The target is a phage tail assembly protein from Gammaproteobacteria. Its binding site is a mostly helical surface of aromatic and charged side chains, bordered by loops.

Target sequence: MTQATQDTSEPTLPKWLKLVDESVTVTLKYPTLISGVLTDSLTMRAPSLKDWRASKIAGNGDYEKQELSLFGSLTGLSEVELLTLKFKDYQRLTAGYFRLVEEDDV

Starting binder, a nanobody (VHH): EVQLLESGGGEVQPGGSLRLSCAASGFSIRDYIMSWYRQAPGKQREWVSTIMMGGFTFYAESVKGRFTISRDNAKNTLYLQMSSLRAEDTAVYYCARSTFAVRYRDPKAVDVWGQGTLVTVKP

Predicted complex (target, then binder):
């Protein structure tokens, strides 16, 4: 059995993911220049229903567009800035998003 | 070439157990949202369980407490341990990869499907 619902005396979260209140901070594997600043972490706030509905409208049936709009709002990044992330780091953001929106089974 | 190959399906008595496997090739499962779906005869394909990068797991209410999703990153293989099986669990089970988290339970958001493995729970 692997990991996801395993909670031991150590944190269940990967070392690149920290949960604080209603936000998650994701450490980037590949630090990235964002608006001229070398950035090694991103913080994503929990989405409200308003955030989700706005993203659904922006996406207009396109799941990629919807997600980029939503994640942009939650991180404070533009869609262009999100697209500069290495794919592995984008997937770290999606892990953070899941932690914020899904019911905790642990 | 990106592929998902399921195995481990078969016939089982009510209350029995099965372990499904899904061997992935062409990508690393640790970097994607990985899910199991199932489709019973005459029904829509429905979400069963998801494991994502970081190892968090989520389950449909109908299987919670009976099914366990897991993965072995070294073997690049996704698993579904099914226990306390019931007649309504009879379905073709599909391994799935997704890139995007929004509406991750919607089968239309899946970008790679396996061919499926049949699980039959005899009455």

Numbering is sequential along each chain and follows no antibody scheme. All structures and effects on binding are computed estimates, presumably reasonable but not measured.

## Arg103→Gly in CDR3

The predicted effect of Arg103→Gly on binding is strongly favorable. Arginine lies against target Trp52 and Tyr63, whereas glycine only grazes Tyr63, and the binder shifts position. Shedding a bulky side chain may let the loop settle more comfortably. This variant replaces the start as the running best.

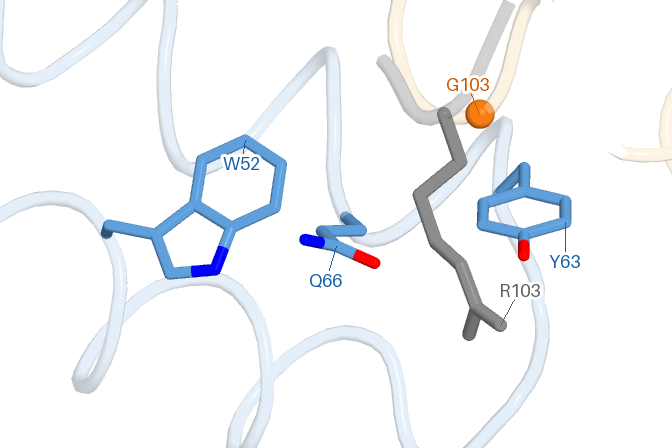
Arg103→Gly beside target Trp52, Tyr63 and Gln66, with the old side chain gray, the new one orange and target residues blue. Only one of the repeated predictions is pictured each time, with dashes for its possible hydrogen bonds; some don't hold up in repeat predictions, and the text doesn't count them.

## Met53→Tyr in CDR2

With Met53→Tyr in place, the binder is predicted to underperform the running best. Both side chains rest on target Gln91 and Thr94, so the contacts do not explain the loss. Met53 stays.

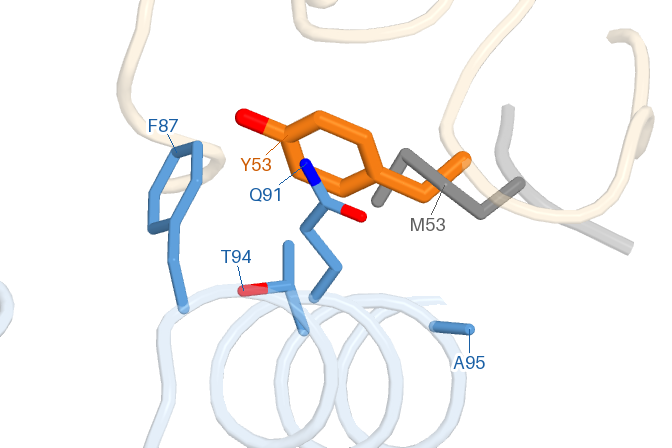
Met53→Tyr beside target Gln91 and Thr94.

## Val102→Lys in CDR3

For Val102→Lys, modelled binding deteriorates sharply relative to the running best. Valine nestles among target Trp52, Tyr63, Gln66 and Glu67, and its backbone hydrogen-bonds to Glu67. The lysine variant cannot be placed reliably, so its contacts are unknown. A long, charged chain probably fits this partly aromatic niche poorly. Val102 stays.

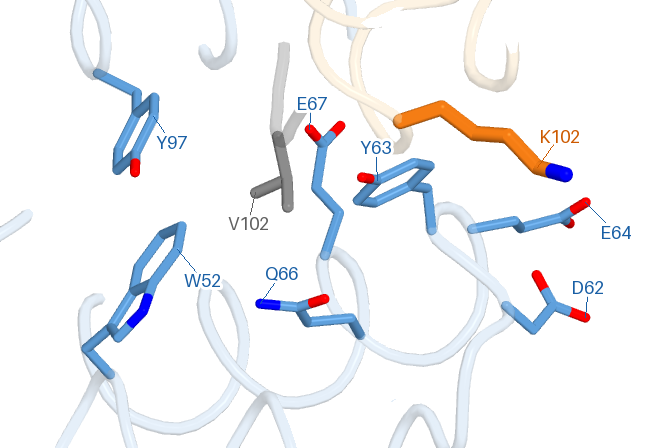
Val102→Lys, laid onto the earlier design's pose, among target Trp52, Tyr63, Gln66 and Glu67.

## Thr57→Val in CDR2

The computed effect of Thr57→Val on binding is essentially null. Threonine only brushes target Ser9, and the similarly sized valine makes no lasting contact, suggesting that the hydroxyl matters little here. The change is not carried forward.

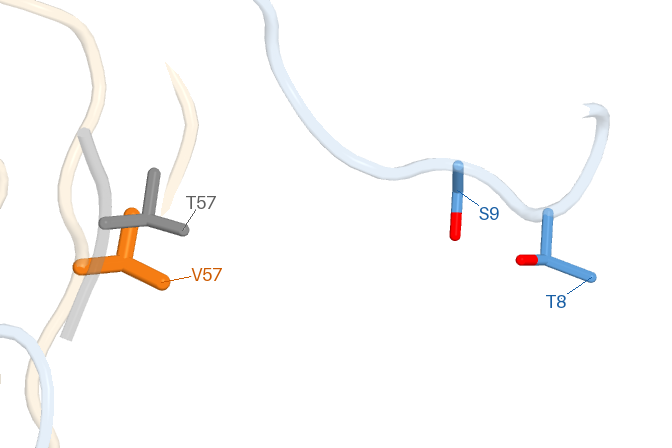
Thr57→Val near target Thr8 and Ser9.

## Ala101→Arg in CDR3

With Ala101→Arg in place, the binder is expected to fall far short of the running best. Alanine tucks against target Tyr97 and Phe98, with a backbone hydrogen bond to Glu67. Arginine yields no trustworthy bound arrangement, plausibly because it is too large for the space. Ala101 stays.

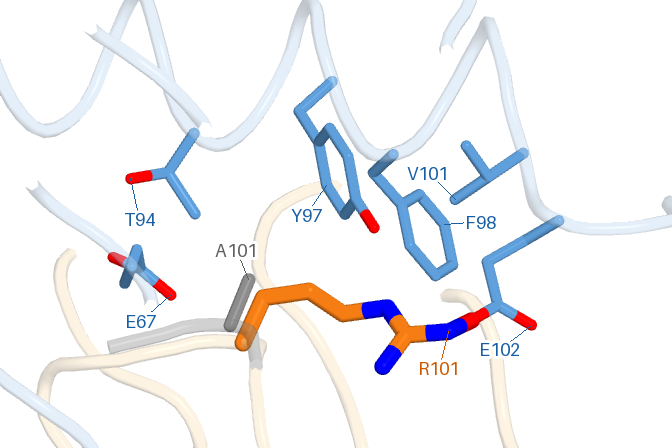
Ala101→Arg among target Glu67, Tyr97 and Phe98.

## Gly103→Trp in CDR3

For Gly103→Trp, predicted binding drops far below that of the running best. Where glycine hardly meets target Tyr63, tryptophan presses against it and hydrogen-bonds to target Gln66. However, binder Asp106 loses both its hydrogen bond and its packing with Tyr63. Bulk here seems to displace better contacts than it makes. Gly103 stays.

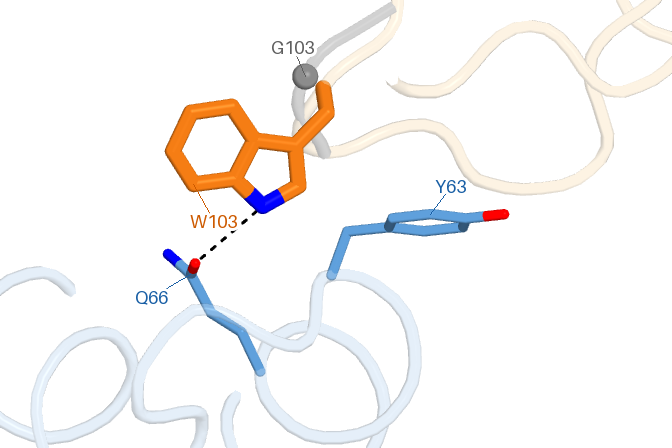
Gly103→Trp beside target Tyr63 and Gln66.

## Tyr104→Phe in CDR3

The modelled effect of Tyr104→Phe on binding is about neutral. The ring still meets target Phe98 but loses its packing and hydrogen bond with target Glu102, while binder Phe58 gains contact with target Glu103. The hydroxyl appears dispensable, or its loss is offset. The running best keeps Tyr104.

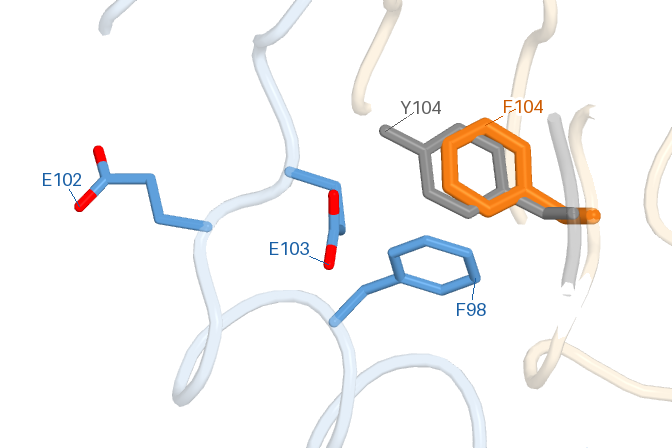
Tyr104→Phe beside target Phe98, Glu102 and Glu103.

## Arg105→Asn in CDR3

With Arg105→Asn in place, the binder is predicted to trail the running best. Arginine forms a salt bridge with target Glu102, while the shorter, neutral asparagine finds no stable partner. The binder moves, and its Tyr104 no longer packs against that glutamate. The charge pair probably helps position the loop. Arg105 stays.

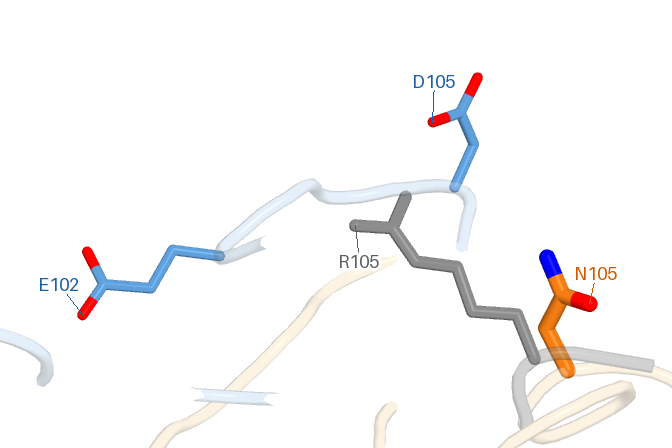
Arg105→Asn near target Glu102 and Asp105.

## Arg30→Asp in CDR1

For Arg30→Asp, computed binding improves on the running best. Arginine has no persistent target contact, whereas aspartate forms a salt bridge with target Lys88. Offering that lysine an opposite charge seems to outweigh the loss of a backbone hydrogen bond between binder Asp31 and target Gln91. Asp30 joins Gly103 in the running best.

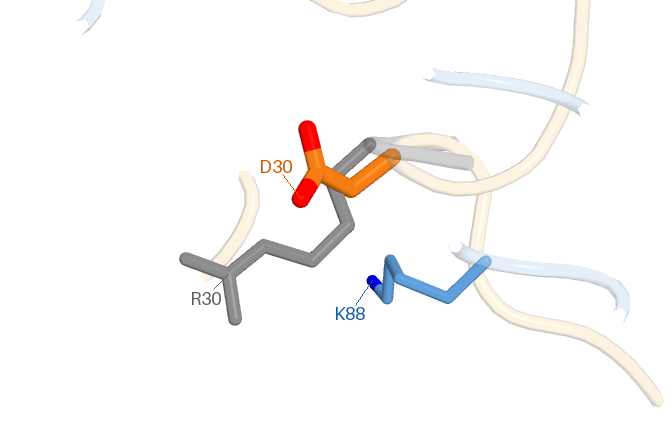
Arg30→Asp beside target Lys88.

## Ala101→Pro in CDR3

The predicted effect of Ala101→Pro on binding is strongly unfavorable. No dependable complex emerges to compare with alanine's contacts to target Glu67, Tyr97 and Phe98. Proline lacks an amide hydrogen and constrains the chain, so it may break the backbone hydrogen bond to Glu67 or distort the loop. Ala101 stays.

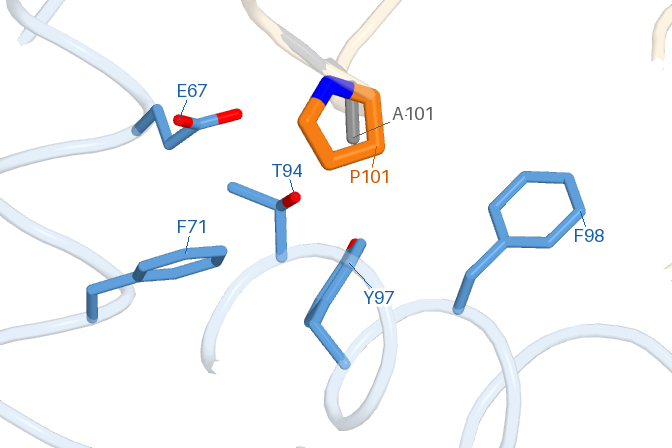
Ala101→Pro among target Glu67, Tyr97 and Phe98.

## Asp106→Tyr in CDR3

With Asp106→Tyr in place, the binder is expected to bind far less well than the running best. Aspartate lies against target Tyr63 and hydrogen-bonds to it, while tyrosine scarcely reaches it. The binder shifts, bringing its Glu61 near the like-charged target Asp105 and costing its Thr99 a backbone hydrogen bond to target Gln91. A short hydrogen-bond acceptor seems to suit this spot. Asp106 stays.

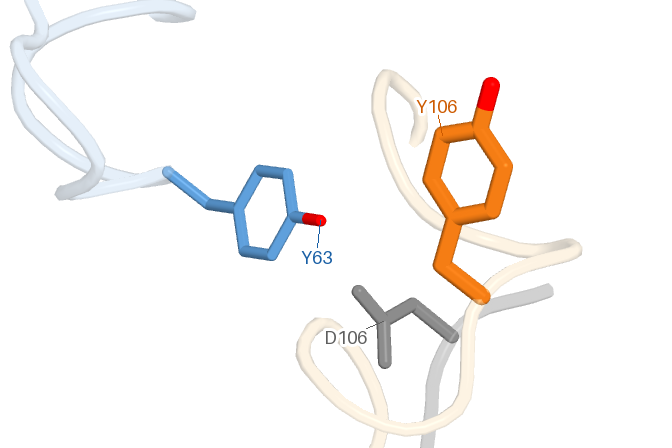
Asp106→Tyr beside target Tyr63.

## Ala109→Trp in CDR3

For Ala109→Trp, modelled binding weakens relative to the running best. Both residues contact target Tyr63, and the large indole gains no new partner. Crowding is possible, but the contacts leave the cause open. Ala109 stays.

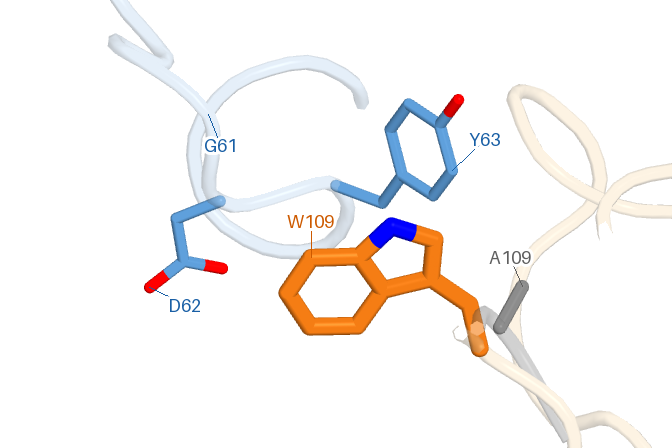
Ala109→Trp near target Gly61, Asp62 and Tyr63.

## Phe100→Ala in CDR3

The computed effect of Phe100→Ala on binding is a large loss. The phenyl ring sits against target Glu64, Glu67 and Tyr90, while alanine touches only Tyr63. The binder repositions: its Thr99 trades target Phe87 and Gln91 for Glu64, and its Phe56 trades target Ala95 for Pro11. The ring likely anchors the wider interface. Phe100 stays.

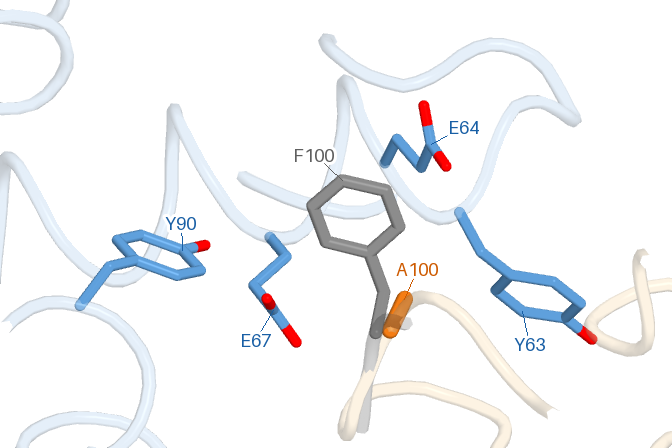
Phe100→Ala among target Tyr63, Glu64, Glu67 and Tyr90.

## Met52→Val in CDR2

With Met52→Val in place, the binder is predicted to outbind the running best. Methionine touches target Thr94 and Phe98, and valine keeps only Phe98. The contacts alone do not explain the gain, though a compact, less flexible hydrophobic group may fit more easily. Val52 is carried forward.

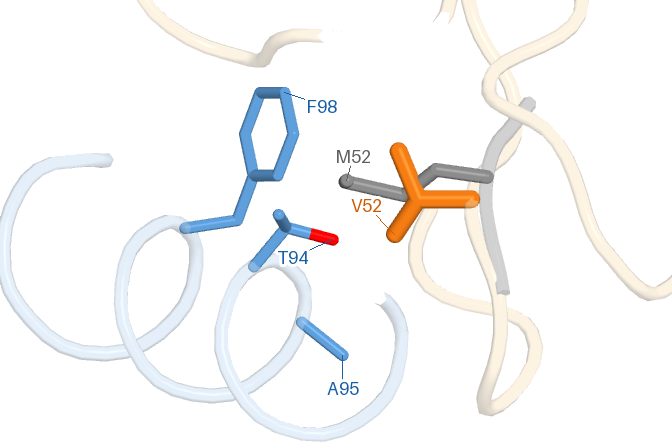
Met52→Val beside target Thr94, Ala95 and Phe98.

## Ala101→His in CDR3

For Ala101→His, predicted binding deteriorates relative to the running best. Histidine keeps alanine's contacts with target Glu67, Tyr97 and Phe98, adding packing on Val101 and a hydrogen bond to Glu102. Meanwhile, binder Met53 leaves target Trp16 and Arg92 for Thr94. Accommodating the larger side chain may compromise packing elsewhere. Ala101 stays.

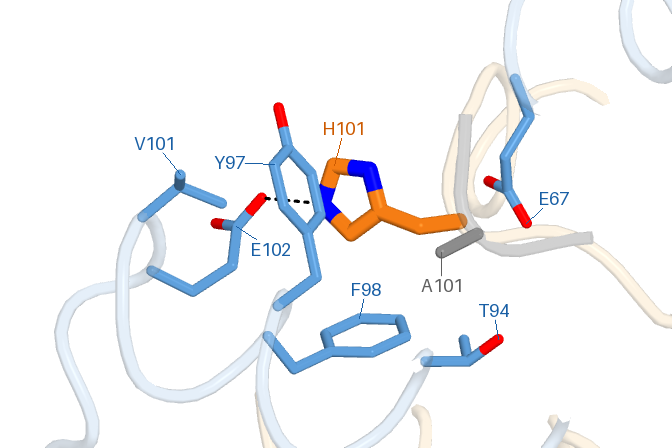
Ala101→His among target Glu67, Tyr97, Phe98, Val101 and Glu102.

## Phe56→Met in CDR2

The modelled effect of Phe56→Met on binding is roughly null. Phenylalanine contacts target Leu13, Pro14, Leu17, Ala95 and Arg99. Methionine keeps Arg99 and otherwise lies along target Phe98, Glu102, Glu103 and Asp104, while binder Met53 loses target Arg92. One patch apparently substitutes for the other. Phe56 stays.

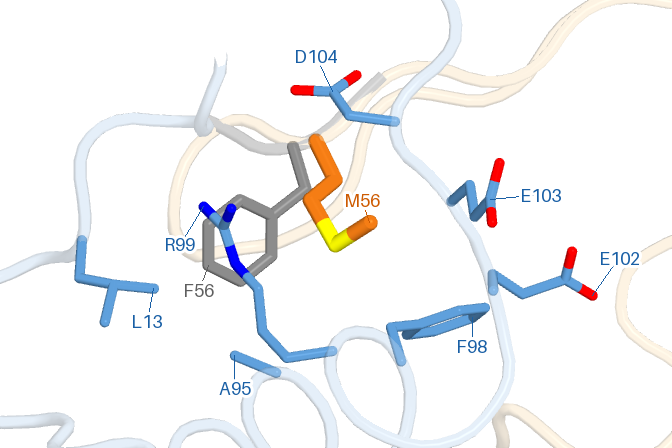
Phe56→Met among target Leu13, Ala95, Phe98, Arg99 and Glu102.

## The overall best and what the target wants

The overall best combines Arg30→Asp, Met52→Val and Arg103→Gly. It is predicted to bind far better than the start, with a confidently modelled interface.

Final sequence: EVQLLESGGGEVQPGGSLRLSCAASGFSIDDYIMSWYRQAPGKQREWVSTIVMGGFTFYAESVKGRFTISRDNAKNTLYLQMSSLRAEDTAVYYCARSTFAVGYRDPKAVDVWGQGTLVTVKP

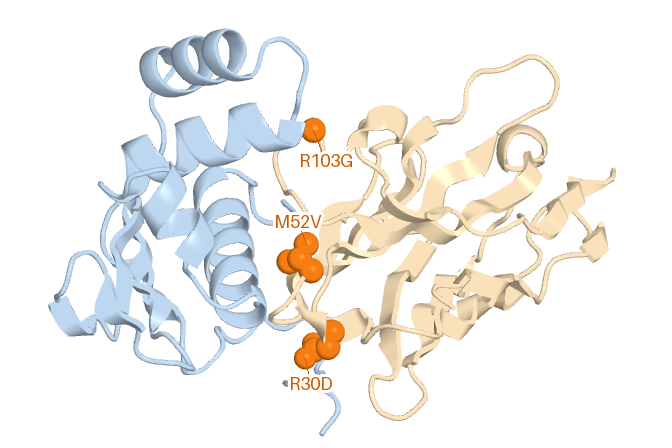
The whole final complex, with the target pale blue, the binder pale orange and side chains that differ from the start as orange spheres.

The predictions favor an interface carried by the binder's CDR3: an aromatic ring at 100, a small alanine at 101 and a compact hydrophobic residue at 102, the last two hydrogen-bonding through their backbones to target Glu67. Around target Tyr63, they favor glycine at binder position 103, aspartate at 106 and alanine at 109. Target Phe98 is covered by binder Ile33, Val52, Phe58 and a ring at 104, where tyrosine and phenylalanine do about equally well. Binder positions 56 and 57 also tolerate the changes tried.

At the edges, the predictions favor complementary charge: an acid at binder position 30 for target Lys88, and arginine at binder position 105 for target Glu102. Neither salt bridge is a steady feature of the final model, where binder Asp31 pairs with target Lys88 and binder Lys64 with target Asp105.

In the binder, the predictions argue against bulk at 101, 103, 106 and 109, proline at 101, lysine at 102, tyrosine at 53, and loss of the ring at 100.